Scientist: The target is Trp repressor-binding protein from Lactobacillus: MKKLIAHYSWSGTTKKAAQKLAKKEGADLLEITVPGHVYELGMRQVADLAISQLDNNEYPVIAHDQVPLVSYDQIIVAAPVWSGEPAVPAYSFLNANFPGFYNSMSKKPTITAFFEV

The starting antibody Fv is: VH: QVQLQESGPGLVKPSQTLSLTCSFSGFSLSSPDMVAGWIRQPSGKGLEWLAHIYSKGKTHYNPSLKSRLTISKDTSKNQVSLKITSVTAADTAVYFCARLLGGTRGFGSWGQGTLVTVSS VL: DIQMTQSTSSLSASVGDRVTITCRASQSVYIFLNWYQQKPGKAVKLLIYWDDDLHSGVPSRFSGSGSGTDYTLTISSLQQEDFATYFCQQYNSYPFTFGQGTKLEIK

Co-folded model of the target and the binder:
């Protein structure tokens, strides 16, 4: 079973969890970053921005290495939880690479789990 | 040091509403990383997660009790509350409030618990 | 719902013993498994998170490990203050669920 952990980390905590998980599961890692200093803010300002972004369906531009995502049997998307929702860059990743994911429960690869920071 | 203190009625009659309050000290419920919740333990039994609430008001409930549970917060009083409607003897337990730590690290701070007995 | 099973409800041991407490998940919870310590009349303490990381202030004699759906808490040299009830808990998915507990008693 070929597994990938695509992860976004704001404070580094999700990155540590993703690295530990990858080692335990024999999974590859894919780091997601957000260019342009979008979330270089204090925790309160990030939480407020995230709510506004989700309310307005505004998703940040993200960056990650280009890998053959379809070659994986499972993709785990790991991100902090902001204000009770996955961090907004996780939505950017899903929208860019798995359009219609939220409208269809069919899978290959299987998408699982978001993490708190 | 974060400290949590539960306050409850002690005794509640069947079919009534059970109300619990958790007061926080050393931590502000207005903090954006706030996640607080309730866990209960019937006598001599295991722990059961009930609900938790985020700083912006998002809630999660144990679906086995969801229709009877309401969790809320009052940031001005630094308190989190739980209501359970239509109680029965099965709701007799020690009730704990706890703070859920970020980074999926679990419930890192707990109160000492308050016993609630449901009896006629 | 993910069921967490601690098959041993009670365990007797002496100060200085190495003690292992086990927990099985009904499906994979990955690294999202905690261990807690409970003593009568006291607040519950978080011991281990992410399967095997020690929470701040927890003595190094405590350790965790996991393989497949089986998880263990180990106390390498039991101390008088370690007699308590120990719970595993998963937080991979809602609802969060706990094992039934293992009471560690003085022999």
């Amino acid at each position: 079973m070929k597994k990938l952990i695509a992860h976004y980390s704001w404070s580094g905590t999700t990155k540590k969890a993703a690295q530990k998980l990858a080692k335990k599961e024999g999974a590859d890692l894919l780091e997601i970053t957000v260019p342009g200093h979008v979330y270089e803010l204090g925790m309160r300002q990030v939480a407020d921005l995230a709510i506004s972004q989700l309310d307005n369906n505004e998703y940040p531009v993200i960056a990650h290495d280009q890998v053959p995502l379809v070659s994986y049997d499972q993709i785990i998307v790991a991100a902090p939880v902001w204000s009770g929702e996955p961090a907004v860059p996780a939505y950017s990743f899903l929208n860019a690479n798995f359009p219609g994911f939220y409208n269809s429960m069919s899978k290959k690869p299987t998408i699982t789990a978001f993490f708190e920071v | 040091q974060v400290q949590l203190q539960e306050s409850g009625p002690g005794l509640v009659k069947p079919s009534q509403t059970l109300s619990l309050t958790c007061s926080f000290s050393g931590f502000s419920l207005s903090s954006p990383d706030m996640v607080a919740g309730w866990i209960r333990q019937p006598s001599g039994k295991g722990l059961e997660w009930l609900a938790h609430i985020y700083s912006k008001g998002k809630t999660h409930y144990n679906p086995s009790l969801k229709s009877r549970l309401t969790i809320s917060k009052d940031t001005s009083k630094n308190q989190v509350s739980l209501k359970i409607t239509s109680v029965t003897a099965a709701d007799t337990a020690v009730y704990f409030c706890a703070r859920l730590l970020g980074g999926t690290r679990g419930f890192g701070s707990w109160g000492q618990g308050t016993l609630v007995t449901v009896s006629s | 719902d993910i069921q967490m099973t601690q098959s041993t409800s009670s365990l007797s041991a002496s100060v200085g013993d190495r003690v292992t407490i086990t927990c099985r998940a009904s499906q994979s919870v990955y690294i999202f498994l905690n261990w807690y310590q409970q003593k009568p009349g006291k607040a519950v303490k978080l011991l281990i998170y992410w399967d095997d990381d020690l929470h701040s202030g927890v003595p190094s004699r405590f350790s965790g490990s996991g393989s497949g759906t089986d998880y263990t808490l180990t106390i390498s040299s039991l101390q008088q203050e370690d007699f308590a009830t120990y719970f595993c808990q998963q937080y991979n998915s809602y609802p969060f669920t706990f094992g039934q507990g293992t009471k560690l008693e003085i022999k």

Where do they meet?

Colleague: VL faces a target helix bearing Lys20, Leu21 and Lys24. VH covers the target's Met43 to Asp48 region and its Ser83 to Glu85 loop. All structures and binding changes here are computed predictions, not observations. Numbering is sequential along each chain, and residues without VH or VL belong to the target.

Scientist: The first round is VL Tyr30→Leu + VL Phe32→Ser. The tyrosine touches Leu21 and Glu25 and hydrogen-bonds to Gln74, while the phenylalanine meets Phe115. What happens?

Colleague: Predicted binding is improved, making this the current lead. The leucine adds Ile76 and Thr110, while the serine only grazes Thr112. A branched aliphatic side chain may fit this largely nonpolar patch better, though neither substitution is tested alone.

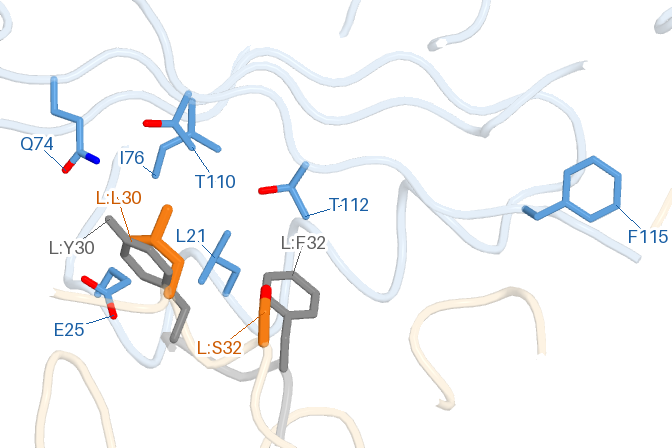
VL Tyr30→Leu + VL Phe32→Ser near Leu21, Ile76 and Phe115, with old side chains gray, new ones orange and target residues blue. Throughout, dashed lines are the polar contacts of just the one model drawn; the discussion ignores those that don't recur across predictions.

Scientist: What about VL Ile31→Phe + VL Asp51→Ala + VL Tyr94→Leu? The isoleucine rests on Lys20, Leu21 and Lys24, the aspartate pairs with Lys24, and the tyrosine has no steady partner.

Colleague: Predicted binding is greatly reduced, with no reliable placement of the antibody. A lost salt bridge and crowding at the helix are plausible causes.

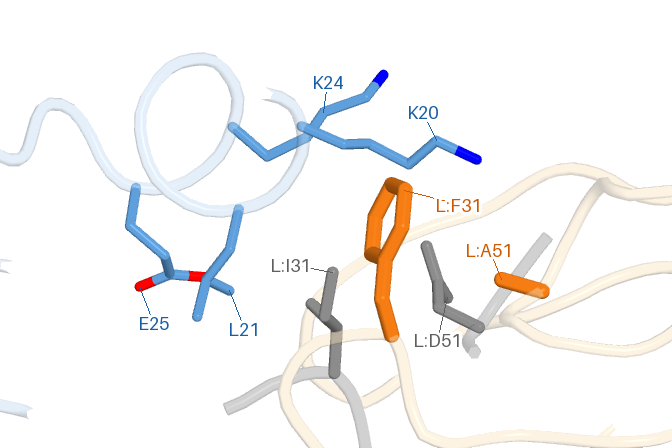
VL Ile31→Phe + VL Asp51→Ala beside Lys20, Leu21 and Lys24.

Scientist: And VL Ser28→Tyr + VL Ile31→Val + VL Asp52→Gly? The serine makes no stable contact, the isoleucine lies on that helix, and the aspartate bridges Lys20 and Lys24.

Colleague: There is a large reduction in predicted binding, and the complex is uncertain. Removing a carboxylate shared by two lysines may be costly.

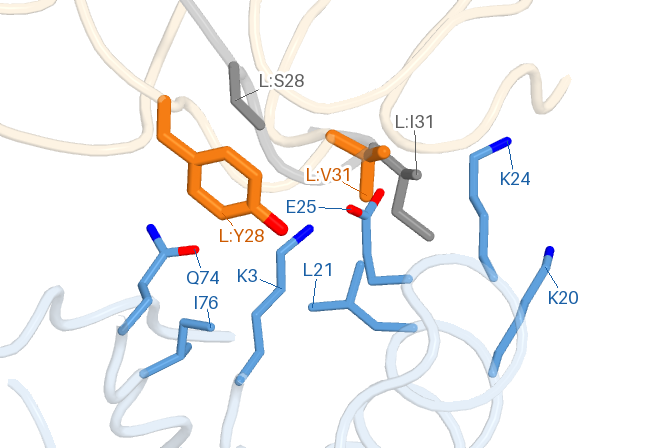
VL Ile31→Val + VL Ser28→Tyr with Leu21, Lys24 and Gln74.

Scientist: Take VL Asp53→Arg + VL Asn92→Thr. The aspartate pairs with Lys20, and the asparagine brushes Thr112.

Colleague: Predicted binding is sharply reduced, and no dependable structure emerges. Arginine probably turns attraction to Lys20 into repulsion.

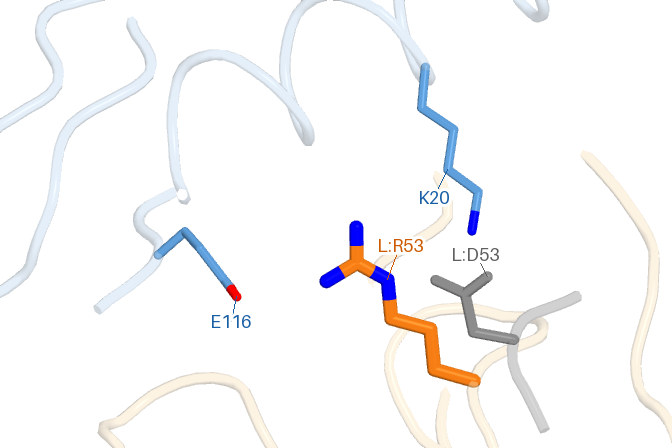
VL Asp53→Arg with Lys20 and Glu116.

Scientist: How does VH Ser30→Trp + VH Gly102→Tyr fare? The serine has a backbone hydrogen bond with Arg44, and the glycine skims Phe115.

Colleague: Predicted binding is essentially unchanged, so the current lead stays. The backbone bond persists, and the tyrosine reaches Met43 and Val117. Added contact need not bring a gain.

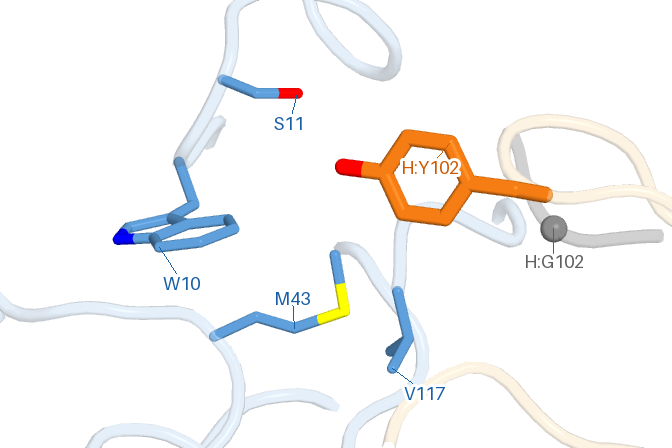
VH Gly102→Tyr near Met43 and Val117, with the old binder superimposed on the new pose.

Scientist: Next is VH Tyr54→His + VH Lys58→Arg + VH Gly103→Met. The tyrosine covers Val81 and Gly84, the lysine touches Gly84 and pairs with Glu85, and the glycine bonds backbone to backbone with Phe115.

Colleague: Predicted binding is reduced. Arginine keeps the salt bridge, histidine trades Val81 for a hydrogen bond to Glu116, and methionine meets Phe114 but lacks the backbone bond. Those losses may outweigh the gains.

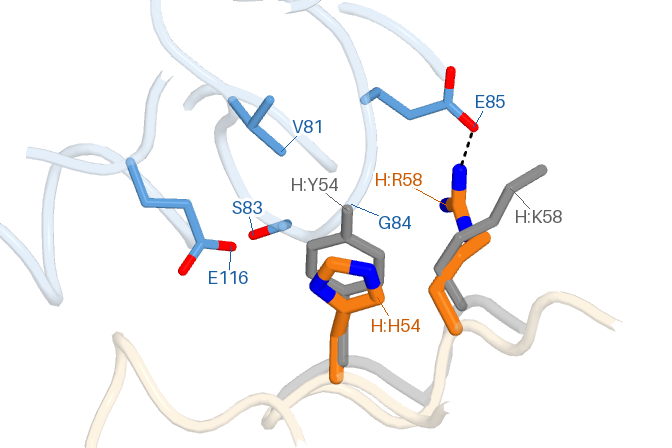
VH Lys58→Arg + VH Tyr54→His around Val81, Glu85 and Glu116.

Scientist: What of VH Lys56→Phe + VL Asp52→Phe? The lysine pairs with Asp48 and lies against Ile51 and Ser83, and the aspartate holds Lys20 and Lys24.

Colleague: Predicted binding is much reduced, without a trustworthy pose. Neutral rings cannot replace salt bridges, which likely matters on both chains.

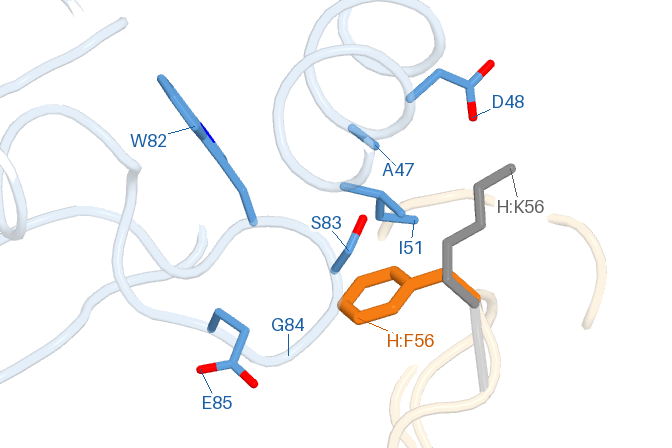
VH Lys56→Phe near Asp48 and Ile51, with the variant superimposed on the earlier pose.

Scientist: Suppose it is VH Lys56→Phe + VL Ile31→Phe, changing Asp48's partner and the isoleucine against Leu21?

Colleague: Again predicted binding is greatly reduced and the arrangement unresolved. Keeping the VL aspartates is not enough, perhaps because Asp48 loses its partner or the rings are too bulky.

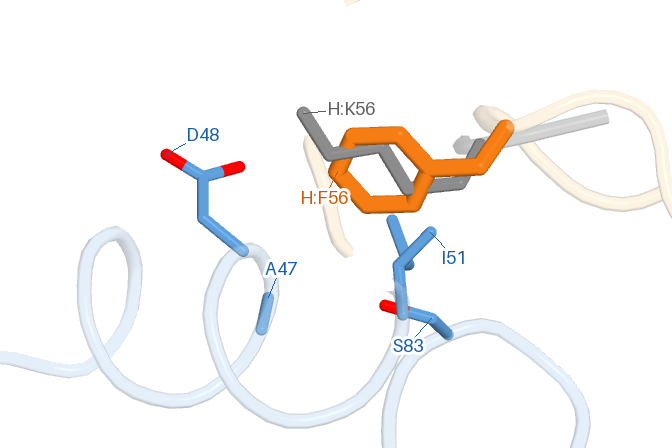
VH Lys56→Phe with Asp48, Ile51 and Ser83.

Scientist: Consider VH Tyr54→Phe + VH Gly102→Ser + VL Trp50→Phe. The tyrosine sits on Val81 and Gly84, the glycine grazes Phe115, and the tryptophan contacts Ala17, Lys20 and Phe114.

Colleague: This becomes the current lead, as predicted binding is improved. Both phenylalanines keep their predecessors' contacts, including the VL backbone bond with Lys20, and the serine just reaches Val117. Plain rings seem sufficient, but the contacts don't explain the gain.

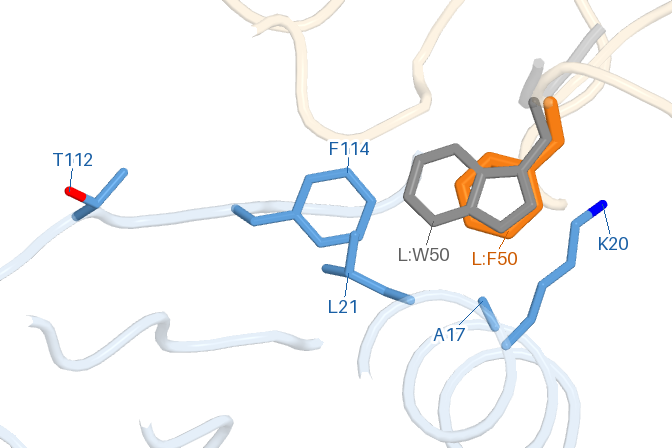
VL Trp50→Phe against Ala17, Lys20 and Phe114.

Scientist: And VH Asp33→Tyr + VL Asp52→Trp? The first aspartate hardly meets Met43, while the second bridges Lys20 and Lys24.

Colleague: Predicted binding is heavily reduced, leaving no credible complex. Losing the lysine pairing is again a likely contributor.

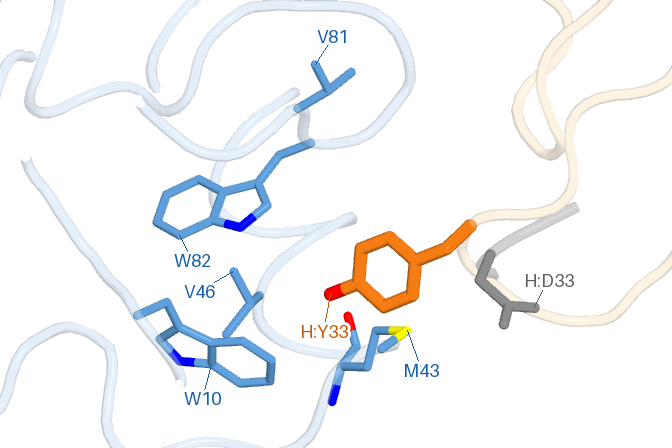
VH Asp33→Tyr near Met43 and Trp82, with the variant overlaid on the earlier pose.

Scientist: What comes of VL Leu30→Asp + VL Tyr91→Glu? The leucine touches Glu25 and Ile76, and the tyrosine has no lasting contact.

Colleague: Predicted binding is reduced. The aspartate touches Leu21 but sits near Glu25, and the glutamate finds no partner. Like charges probably repel, so acid does not suit the whole helix.

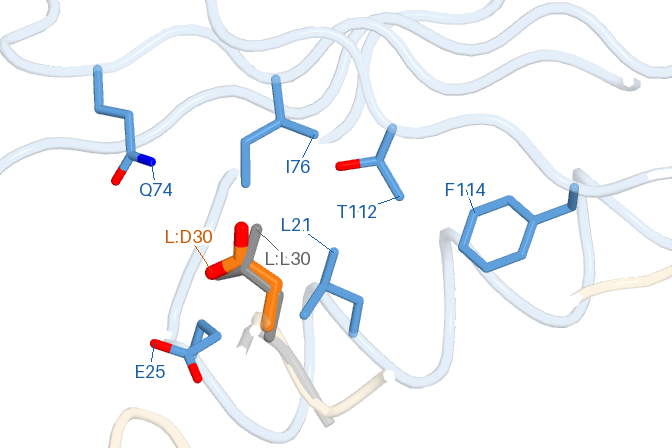
VL Leu30→Asp among Leu21, Glu25 and Ile76.

Scientist: In VH Ser55→Trp + VL Asn92→Leu, neither old residue steadily touches the target. What follows?

Colleague: Predicted binding is improved, and both substitutions enter the current lead. The tryptophan lies on Arg44 and Ala47, the leucine meets Thr112, and VH Phe54 gains Ser83. Either substitution may help by burying unused surface.

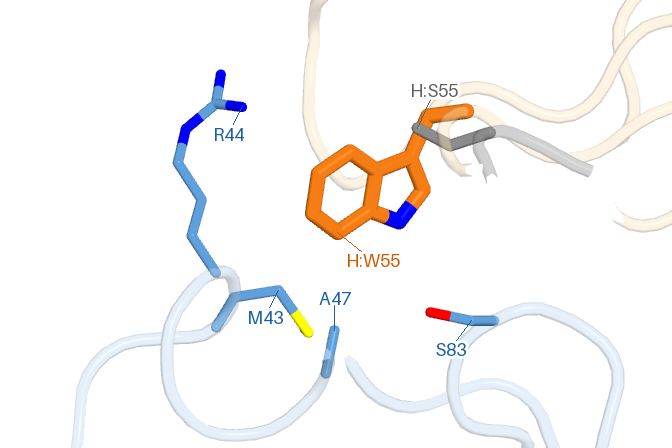
VH Ser55→Trp beside Arg44 and Ala47.

Scientist: Then VH Ser102→Trp + VL Ile31→Gln + VL Leu92→His? The serine skims Phe115 through Val117, the isoleucine contacts Lys20, Leu21 and Lys24, and the leucine covers Thr112.

Colleague: Predicted binding is strongly reduced. Tryptophan reaches Met43 and Val117, but glutamine loses Lys20 and histidine only brushes Thr112 and Ala113. Polar groups may suit these VL packing positions poorly.

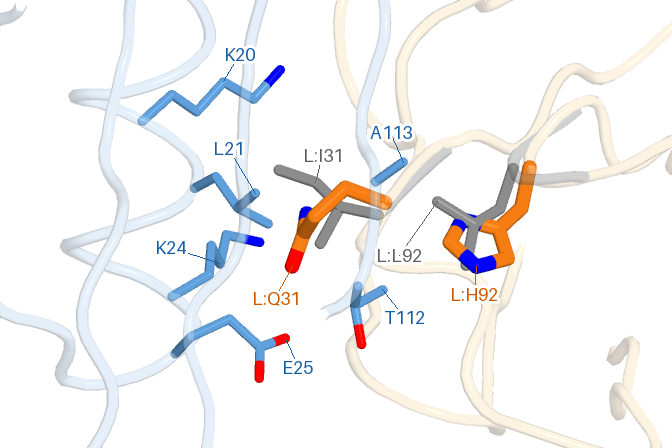
VL Ile31→Gln + VL Leu92→His with Lys20, Leu21 and Thr112.

Scientist: How about VH Ser102→Thr + VL Asp52→Glu? The serine lightly touches the target's tail, and the aspartate pairs with Lys20 and Lys24.

Colleague: Predicted binding is reduced. Yet both salt bridges survive, threonine rests on Val117, and VH Arg105 gains Glu116. The contacts offer no clear explanation.

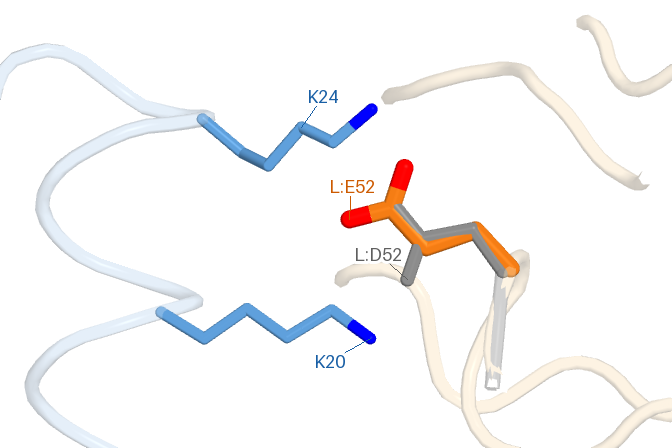
VL Asp52→Glu with Lys20 and Lys24.

Scientist: Take VH Pro32→Glu + VH Lys58→Gln + VL Leu92→Tyr. The proline lies on Met43 and Arg44, the lysine pairs with Glu85, and the leucine meets Thr112.

Colleague: This round leaves predicted binding reduced. Glutamate pairs with Arg44 and tyrosine hydrogen-bonds to Thr112, while glutamine touches Ser83 and Gly84 without the Glu85 bridge. VH Lys56 also shifts from Ile51 to Ala47. The new bonds may not repay the lost bridge and proline's rigidity.

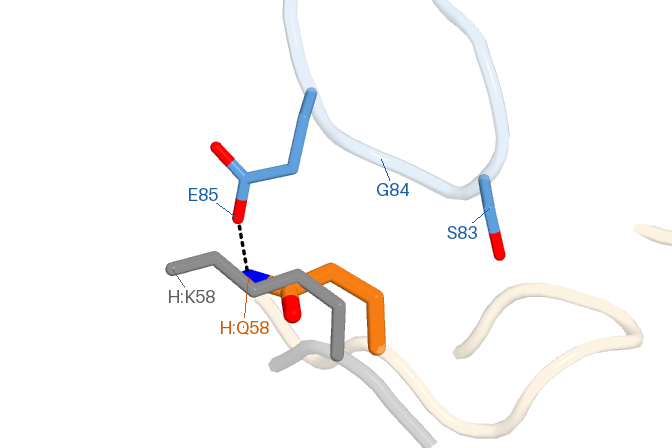
VH Lys58→Gln beside Ser83, Gly84 and Glu85.

Scientist: What about VH Ser30→Gly + VH Phe54→Asn + VH Trp55→Tyr? The serine has its backbone bond with Arg44, the phenylalanine contacts Val81, Ser83, Gly84 and Phe115, and the tryptophan covers Arg44 and Ala47.

Colleague: Predicted binding is greatly reduced. Glycine and tyrosine preserve the old contacts, but asparagine merely grazes Ser83 and Gly84. Losing that phenyl ring is the likeliest cause.

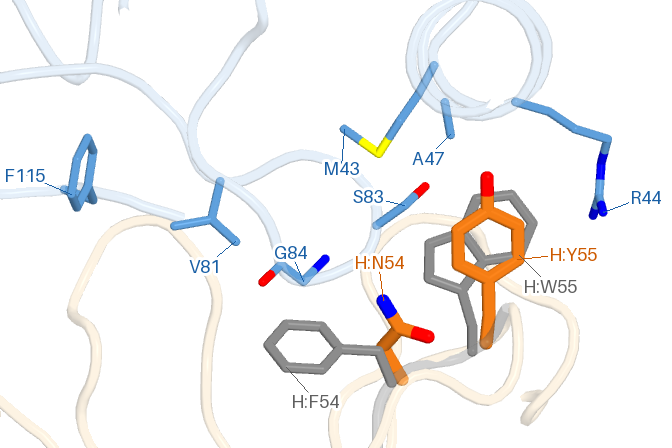
VH Trp55→Tyr + VH Phe54→Asn with Arg44, Val81 and Phe115.

Scientist: And VH Lys58→Gln + VL Leu30→Ile? The lysine meets Gly84 and Glu85, and the leucine touches Leu21, Glu25 and Ile76.

Colleague: Predicted binding is severely reduced, with no reliable pose. The missing salt bridge and isoleucine's different branching could both contribute.

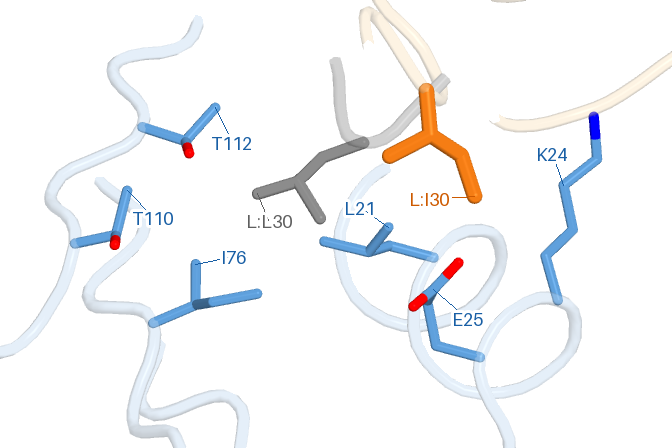
VL Leu30→Ile near Leu21, Glu25 and Ile76.

Scientist: Which design is best overall?

Colleague: The one carrying VH Tyr54→Phe + VH Ser55→Trp + VH Gly102→Ser + VL Tyr30→Leu + VL Phe32→Ser + VL Trp50→Phe + VL Asn92→Leu. Its predicted binding is greatly improved over the start, and its interface is confidently modelled.

Its sequence is: VH: QVQLQESGPGLVKPSQTLSLTCSFSGFSLSSPDMVAGWIRQPSGKGLEWLAHIFWKGKTHYNPSLKSRLTISKDTSKNQVSLKITSVTAADTAVYFCARLLSGTRGFGSWGQGTLVTVSS VL: DIQMTQSTSSLSASVGDRVTITCRASQSVLISLNWYQQKPGKAVKLLIYFDDDLHSGVPSRFSGSGSGTDYTLTISSLQQEDFATYFCQQYLSYPFTFGQGTKLEIK

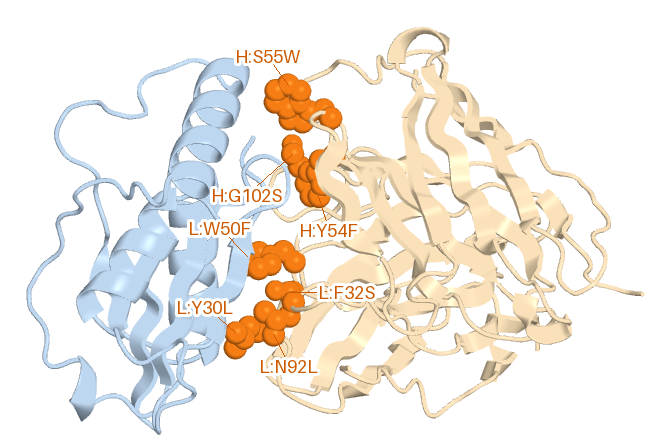
The whole final complex, with the target pale blue, the binder pale orange and side chains that differ from the start as orange spheres.

Scientist: So what does this target want?

Colleague: The predictions favor matched charges around nonpolar packing. That means aspartates at VL 51, 52 and 53 facing Lys20 and Lys24, and lysines at VH 56 and 58 facing Asp48 and Glu85. For packing, they favor VL Leu30, VL Ile31 and VL Phe50 along the helix, VL Leu92 on Thr112, VH Phe54 over Val81, and VH Pro32 and VH Trp55 by Arg44. VH Gly103 supplies a backbone bond to Phe115.

Because the substitutions come in groups, these individual preferences are inferences. Still, the predictions argue against removing the salt bridges, placing acid beside Glu25, or making the packing positions polar.